# Side-chain replacements in a minibinder against a HEAT repeat protein

The target is a HEAT repeat domain-containing protein from Chitinophagaceae.

Target sequence: MKAIDLLKQLQQDPEYIARQKDKQKELEKKEKEIKLAEIPFIKEVQKSGFKEIKQSSDLLKYKSIPEQLTNILIRWIPQINNDNHSQEILIRALAISEVAFDGKFLIDLFDKNSPSFSLKWAIGNTIASANVLNIDTWIEKKLMSPNQGKENEMLIYAAMKYLPYSKSHLLLRSVFDIYPLQVADAFTYIGKMDDFEFLSAKSKNYQGDVRAEIEKSLKDLEKKIK

Starting minibinder: MILKLIELLEKDPRKLARLVAENRFKRPEEKRMVELDIKDFEERAKKGKYREQYEDLVRKLKIVKEGFETGNPLRLLEKVREELGR

Predicted starting complex, target first:
């Protein structure tokens, strides 16, 4: 019997159904608690004209965030707790802001003691996706740090965006062995012939699926530079 | 709706990759639900009955969870190829 067939059988199992109903009730209870905790934020958002926003996660349904809402988010992110991940949600909503904003508050949150993986990742994603000011020196410092993990992977795209090619291509090469897939992907956008030669040489040090993905990026880069 | 996600992962991983790129975990409760399902299936695997099937579901759910958590479609497709032989 295949795993998917077992999962289909579980849909008819009274014990599994009851457990899924309990999980759904837990989710609904938690949503009510989050809405209560978010009331001051949501009231300000609605008073500013965004009456369709009933909870923080509704912000993630937008295709872009206008300036007025961006300013509310910037003010509230440092004030709202992350016990129920509301802070992370507001940070992720900023990723599609229509306007530039200063990055100091994001840097401070990233660099505070013991932020979670998901908070760091969300900050990196927003820096890479939005137009964030005063961030370039911090990006360089973070990518030069000796103890990096997957929470920093979006900073590869931030380096591509915020640093001039003369700096970014060297920085990306220096961290290639930490983020081989992200660096290879970034070079499909900004890479030149020397970067193609770098990736070609480095791909020989990898095997299996990672090498295959680097070689896909090499093909895409080759098409671009022809 | 983990059944739908597992079906997509198995039958149309490119569609799941597009979903991942467009819809990272928007609410932590959804991430928490996937984490609860993983824990549930890990516990069921320890009991021995259907152990291989539950371990396979856990492996697939972890791929889905990481995909939505990071929003990286390239990593999702690589993991599908690497861990599922696809």
């Amino acid at each position: 019997m295949k795993a998917i067939d077992l999962l289909k059988q579980l849909q008819q199992d009274p014990e599994y159904i009851a457990r899924q109903k309990d999980k759904q009730k837990e989710l609904e209870k938690k949503e009510k608690e989050i809405k209560l905790a978010e009331i001051p934020f949501i009231k300000e958002v609605q008073k500013s004209g965004f009456k369709e926003i009933k909870q923080s996660s509704d912000l993630l349904k937008y295709k872009s965030i206008p300036e007025q809402l961006t300013n509310i988010l910037i003010r509230w992110i440092p004030q709202i707790n992350n016990d129920n991940h509301s802070q992370e949600i507001l940070i992720r909503a900023l990723a599609i802001s229509e306007v530039a904003f200063d990055g100091k508050f994001l840097i401070d949150l990233f660099d505070k003691n013991s932020p979670s993986f998901s908070l760091k990742w969300a900050i990196g994603n927003t820096i890479a996706s939005a137009n964030v000011l005063n961030i370039d020196t911090w990006i360089e410092k973070k990518l030069m740090s000796p103890n990096q993990g997957k929470e920093n992977e979006m900073l590869i795209y931030a380096a591509m965006k915020y640093l001039p090619y003369s700096k970014s291509h060297l920085l990306l090469r220096s961290v290639f062995d930490i983020y081989p897939l992200q660096v290879a992907d970034a070079f499909t956008y900004i890479g030149k012939m020397d970067d193609f030669e770098f990736l070609s040489a480095k791909s020989k040090n990898y095997q299996g699926d990672v090498r295959a993905e680097i070689e896909k990026s090499l093909k895409d880069l080759e098409k671009k530079i022809k | 709706m983990i059944l739908k996600l597992i079906e997509l992962l198995e039958k149309d991983p490119r569609k799941l990759a597009r979903l991942v790129a467009e819809n990272r975990f928007k609410r932590p409760e959804e991430k928490r639900m996937v984490e609860l399902d993983i824990k549930d299936f890990e516990e069921r695997a320890k009991k021995g009955k259907y152990r291989e099937q539950y371990e396979d579901l856990v492996r697939k759910l972890k791929i889905v969870k990481e995909g939505f958590e990071t929003g990286n479609p390239l990593r999702l497709l690589e993991k599908v190829r690497e861990e599922l032989g696809r």

All structures and effects described here are computational predictions rather than measurements.

## E7->V/K26->H/E69->A/E82->G

Versus the starting design, the E7->V/K26->H/E69->A/E82->G variant is predicted to be the weaker binder. The binder's V7 packs against target I4 as the glutamate did, and position 82 has no steady contact in either form. H26 grazes target R92 instead of S57 and L60, while A69 keeps only S118 of the four target residues that E69 brushed. Such marginal changes do not explain the decline.

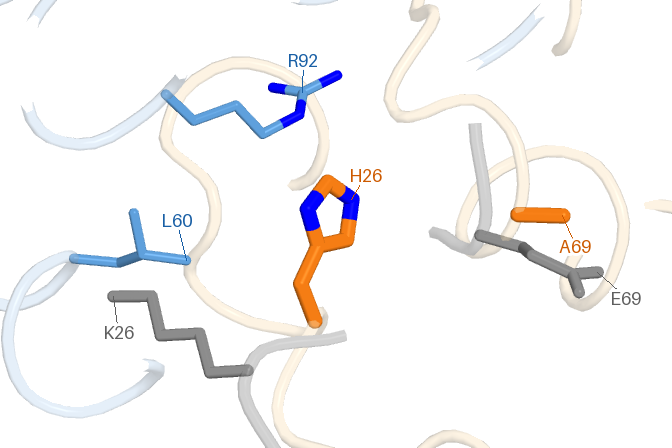
E69->A and K26->H near target L60 and R92, with the old binder laid onto the new pose, old side chains gray, new ones orange and target residues blue. Each close-up shows one of several predicted models, with close polar atoms joined by dashes; the text counts only contacts that most of the models share.

## R24->H/R32->Q/L36->Y/E78->K

In this model, R24->H/R32->Q/L36->Y/E78->K appears to leave the binder no better or worse at binding the target. H24 hydrogen-bonds to target R92, replacing an arginine that faced a like charge there. Q32 reaches target L27, Y36 hydrogen-bonds to target R19, and K78 adds a salt bridge to target E213. However, the binder's D37 and D40 both lose their salt bridges to target K23, which may offset these gains. The starting design is retained.

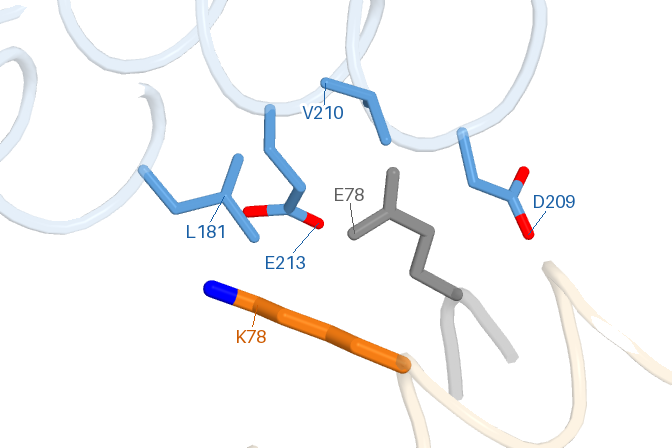
E78->K with target L181, D209, V210 and E213.

## K26->S/F41->M/Y54->V/L57->I

K26->S/F41->M/Y54->V/L57->I: a much worse binder, by prediction. The variant cannot be placed reliably on the target, so only the former contacts are informative. The binder's F41 lay against target Y16, and Y54 and L57 in helix 4 covered target A3, L6 and L7. Removing two aromatic rings and introducing β-branched residues, which suit helices less well, may disrupt this hydrophobic surface.

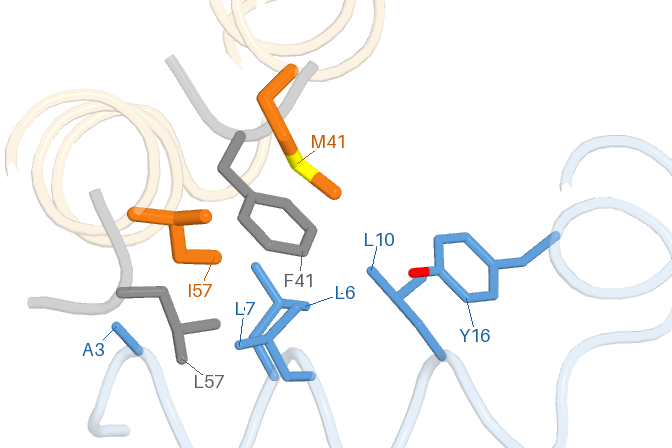
L57->I and F41->M with target A3, L6, L7, L10 and Y16.

## L36->R/Y50->I/T70->I

The L36->R/Y50->I/T70->I replacements are expected to reduce affinity sharply, and no dependable complex emerges. Three separate contacts are altered: binder L36 with target K23 and E26, the loop residue Y50 with target M1 and L6, and T70 with target W121. An arginine beside the target's K23 could be repelled, and isoleucine offers less surface than tyrosine, but the effects cannot be separated.

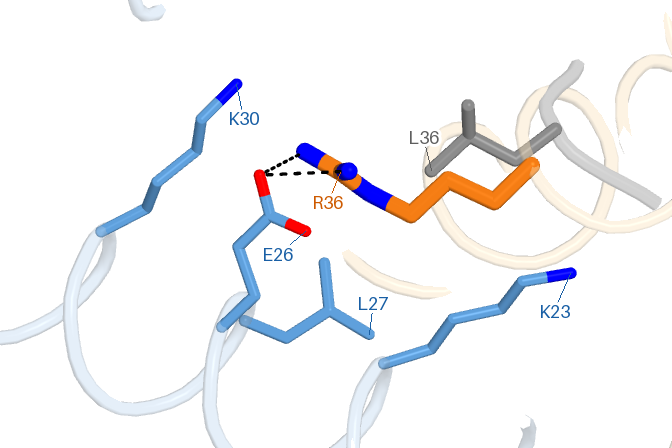
L36->R with target K23, E26, L27 and K30.

## F25->L/F41->Y/Q53->F/E78->Q

Against the best design so far, still the starting one, F25->L/F41->Y/Q53->F/E78->Q is modelled as the weaker binder. L25 and Q78 change little, and Y41 adds a hydrogen bond to target Y16. F53 extends its packing to target L7 and L10 but cannot make the glutamine's hydrogen bond to the backbone of target M1. Nearby, binder Y50, Y54 and D56 lose contact with target M1, L6 and A3, respectively, suggesting that the ring gains its contacts at its neighbours' expense.

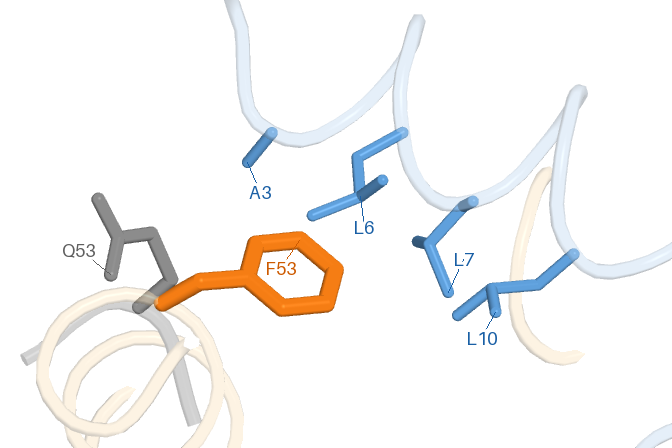
Q53->F with target A3, L6, L7 and L10, the old binder laid onto the new pose.

## F25->N/E43->D/E69->A

As modelled, F25->N/E43->D/E69->A leaves binding about where it was, and it is not carried forward. The shorter D43 loses the salt bridge to target R19, while N25 only brushes target L60 and K61. The backbone of A69 hydrogen-bonds to target R92, and binder K31 gains a hydrogen bond to target S118. Either the E43 salt bridge contributes little or the new bonds compensate for it.

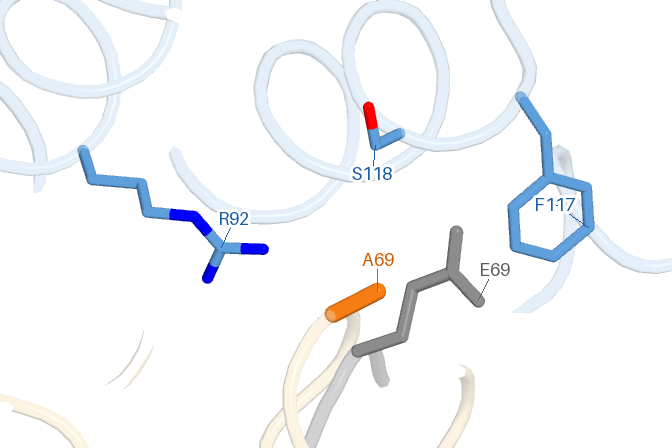
E69->A with target R92, F117 and S118.

## Y50->K/D56->W/L74->H

Y50->K/D56->W/L74->H: a far poorer predicted binder, with no well-defined position on the target. Lysine replaces the ring that covered target M1 and L6, and a bulky tryptophan takes the place of an aspartate that sat against target A3. In binder helix 5, the leucine touching target D185 becomes more polar. Lost hydrophobic cover and crowding near the target's N terminus are both plausible causes.

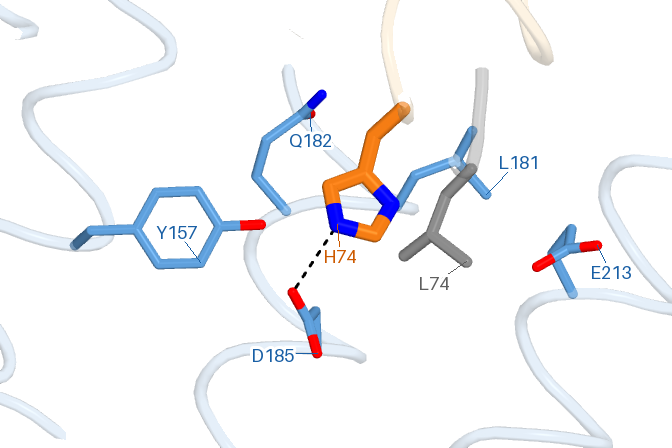
L74->H with target Y157, L181, Q182, D185 and E213.

## I2->V/E29->Y/Y54->R/L74->K

The I2->V/E29->Y/Y54->R/L74->K replacements lower the computed affinity, and the resulting pose is uncertain. Binder I2 and Y54 previously rested on target L7 and L6, whereas E29 merely skimmed target L27 and E31. Valine shortens one hydrophobic contact and arginine brings charge to another, probably a poor match for these leucines. K74 could in principle pair with target D185, but nothing confirms that it does.

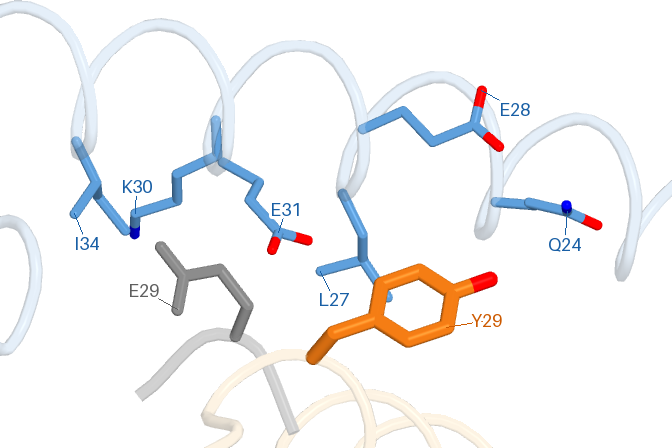
E29->Y with target Q24, L27, E28, K30, E31 and I34.

## P28->V/E43->Q/E69->R/L74->S

Compared with the best design so far, the P28->V/E43->Q/E69->R/L74->S variant is expected to bind more weakly. V28 contacts target H85 where the proline met I89, and R69 settles against target F117. Q43 gives up the salt bridge to target R19, and the small S74 no longer reaches target D185. Since E43->D lost the same bridge without a net cost, the other replacements are the likelier cause.

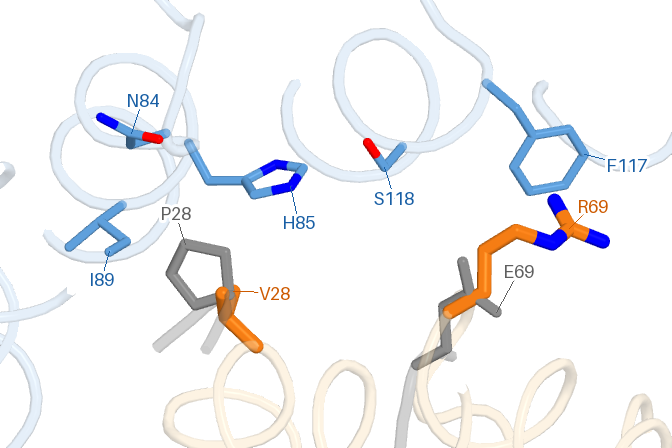
E69->R and P28->V with target N84, H85, I89, F117 and S118.

## E43->Q/Q53->E/E78->A/E82->K

In the prediction, E43->Q/Q53->E/E78->A/E82->K makes the binder worse at engaging the target. E53 still packs against target A3 and L6 but loses the hydrogen bond to the M1 backbone, perhaps because a carboxylate, unlike an amide, has no hydrogen to donate. Q43 again lacks a steady partner. A78 shifts from target L181 to E213 and K82 touches target D209, apparently without making up the loss.

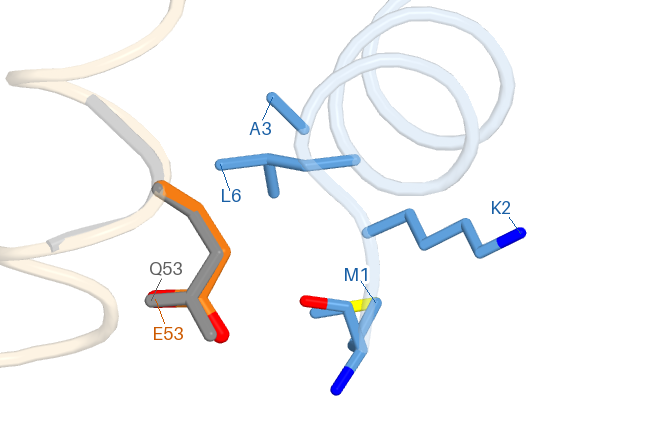
Q53->E with target M1, K2, A3 and L6, the old binder laid onto the new pose.

## D37->N/D40->E/N72->D/L77->I

D37->N/D40->E/N72->D/L77->I: a better binder in the model, and now the best design so far. In binder helix 3, E40 keeps the salt bridges to target R19 and K23, and its longer side chain also packs against Y16 and K23. N37 exchanges its salt bridge to target K23 for packing on that residue and a hydrogen bond to Y16. D72 hydrogen-bonds to target Q182, although it lies near the like-charged E153, and I77 grazes target D209 and E213. A closer fit along helix 3 is a reasonable explanation, but no replacement is tested alone.

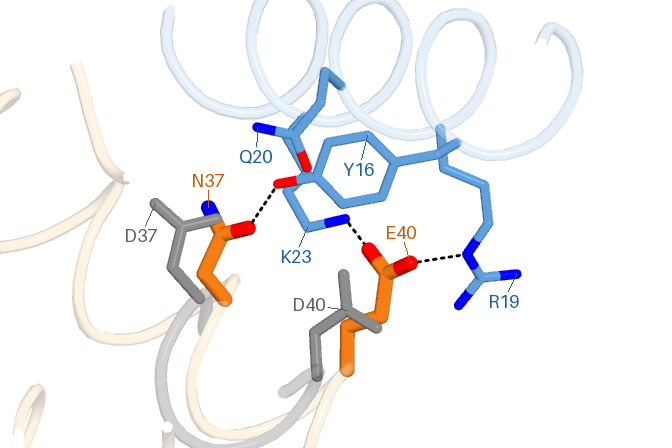
D40->E and D37->N with target Y16, R19, Q20 and K23.

## R14->H/K26->Q/E40->I/Y54->V

The R14->H/K26->Q/E40->I/Y54->V replacements greatly reduce predicted affinity relative to the new best design, leaving no reliable pose. Isoleucine cannot reproduce the salt bridges from binder E40 to target R19 and K23. Histidine, shorter and mostly neutral, is unlikely to preserve the one from binder R14 to target E213. Valine again removes the ring over target L6, so several losses probably accumulate.

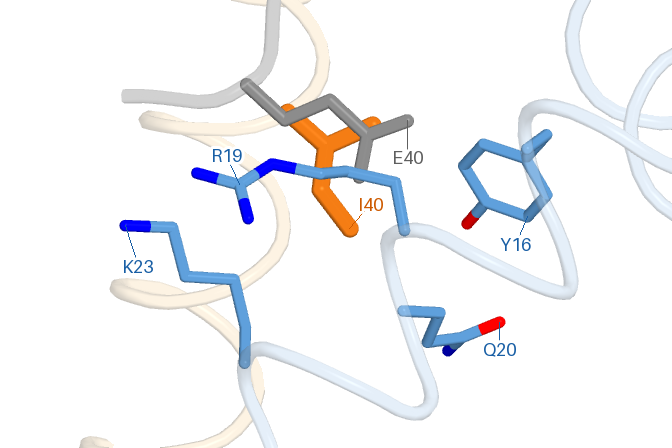
E40->I with target Y16, R19, Q20 and K23.

## L36->V/R44->K/Q53->D/R75->K

Versus the best design so far, L36->V/R44->K/Q53->D/R75->K is computed to be much the weaker binder, and its placement is unresolved. The two lysines retain the positive charges that lay near target R19 and K150. V36 shortens a side chain that spanned target K23, E26 and L27, and D53 removes the amide that bonded to the target's M1 backbone. These conservative-looking changes may therefore sacrifice both reach and hydrogen bonding.

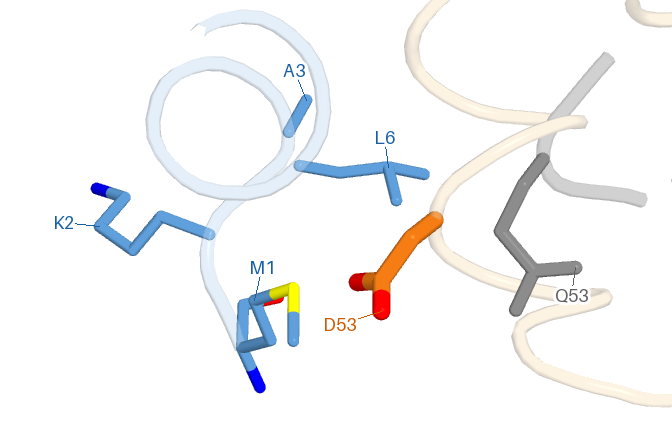
Q53->D with target M1, K2, A3 and L6.

## F25->L/L36->E/L74->F

In this model, F25->L/L36->E/L74->F appears to weaken binding. L25 preserves the phenylalanine's contacts with target L60 and R92. E36 stays on target K23, adding a backbone hydrogen bond, but loses E26 and L27. F74 keeps target L181 while exchanging D185 for E213. Reduced packing at position 36 or a poorer fit at 74 could be responsible.

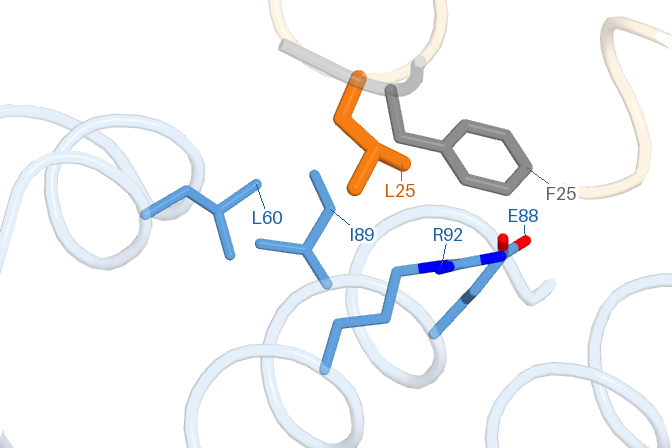
F25->L with target L60, E88, I89 and R92.

## L3->I/E29->R/Y54->L/L57->H

L3->I/E29->R/Y54->L/L57->H: a worse binder, according to the prediction. R29 gains salt bridges to target E28 and E31, L54 remains on target L6, and H57 hydrogen-bonds to the backbone of target A3. However, I3 loses target I4, and the binder's I2 and L74 lose target L7 and D185. Looser packing and a polar histidine among the target's leucines may outweigh the added bonds.

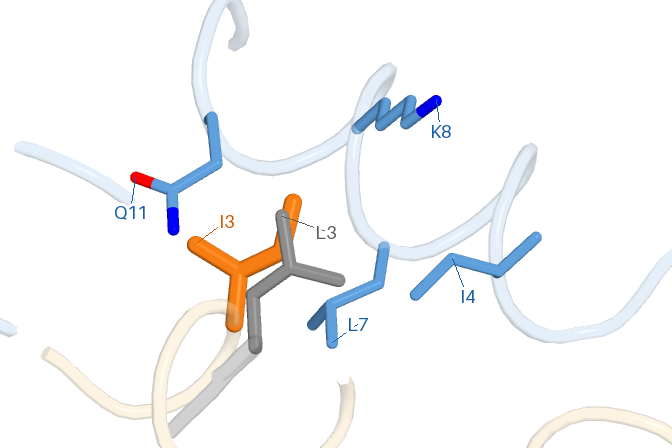
L3->I with target I4, L7, K8 and Q11.

## R14->N/M33->Q/G71->A/L74->I

The R14->N/M33->Q/G71->A/L74->I replacements are predicted to cut affinity severely, and the complex is no longer well defined. N14 lacks the charge that paired with target E213, and Q33 makes the contact with target K23 and L27 more polar. I74 reshapes the side chain that met target L181 and D185. Binder G71 had no steady contact, though alanine could strain its loop.

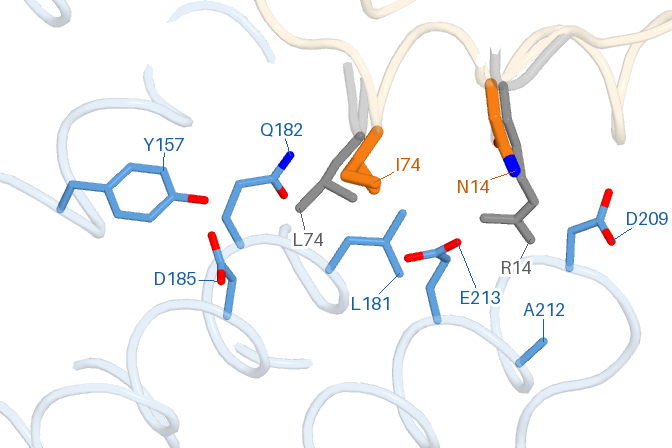
L74->I and R14->N with target Y157, L181, Q182, D185, D209, A212 and E213, the variant laid onto the earlier design's pose.

## F25->H/E30->Q/R81->S

Relative to the best design so far, the F25->H/E30->Q/R81->S variant is predicted to be a much stronger binder, and it is adopted. H25 packs against target L60 and K61 rather than L60 and R92. Binder R24 leaves the like-charged target R92 and meets L60, and P28 packs against target I89, although binder R27 now approaches R92. Position 30 has no steady contact before or after. S81 gives up a salt bridge to target D209, and binder N37 loses its hydrogen bond to target Y16. A reseating of the start of helix 3 may help, but the contacts do not fully explain so large a gain.

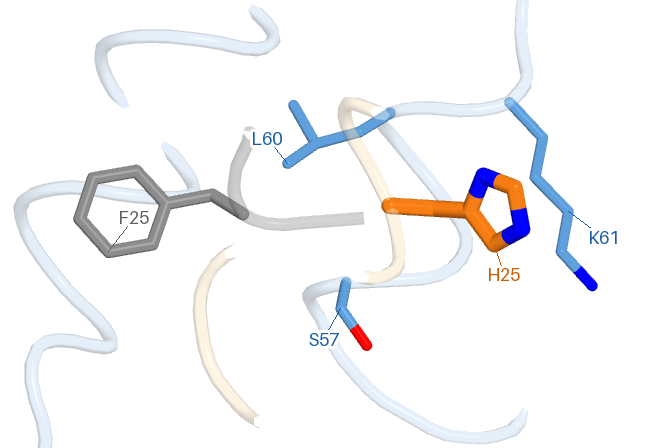
F25->H with target S57, L60 and K61, the old binder laid onto the new pose.

## What the predictions favor against this target

The best design overall carries F25->H/E30->Q/D37->N/D40->E/N72->D/L77->I/R81->S. It has a confidently modelled interface and is predicted to bind far better than the starting design.

Final minibinder: MILKLIELLEKDPRKLARLVAENRHKRPEQKRMVELNIKEFEERAKKGKYREQYEDLVRKLKIVKEGFETGDPLRLIEKVSEELGR

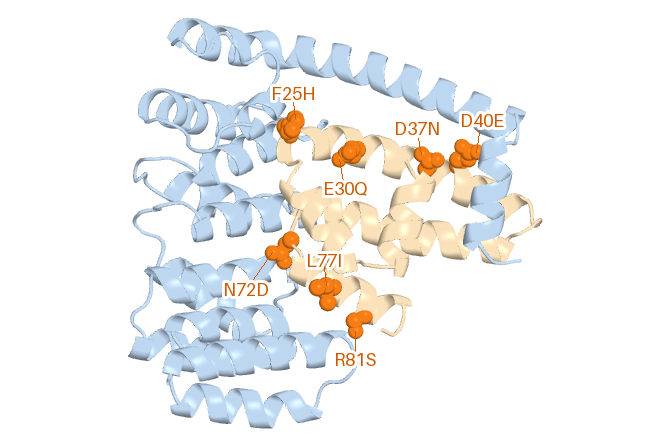
The final complex, with the target pale blue, the binder pale orange and side chains that differ from the start as orange spheres.

Because replacements always come in groups, preferences at single positions are inferences. The predictions favor hydrophobic cover of target M1, A3, I4, L6 and L7 by binder I2, L3, I6, Y50, Y54 and L57, with an amide at 53 to bond to the target backbone. Along binder helix 3, they favor nonpolar bulk at 33, 36 and 41 against target K23, L27 and Y16, asparagine at 37, and glutamate at 40 beside target R19 and K23. Elsewhere the best design places H25 on target L60 and K61, T70 on target W121, L74 on target L181 and D185, and R14 in a salt bridge with target E213.

The changes to avoid are shrinking or charging the hydrophobic contacts, removing the charge at binder position 14 or 40, and replacing binder Y54, Q53 or L74, since every variant that alters one of these three fares worse. Extra salt bridges are not enough by themselves: the predictions appear to favor keeping the existing packing intact.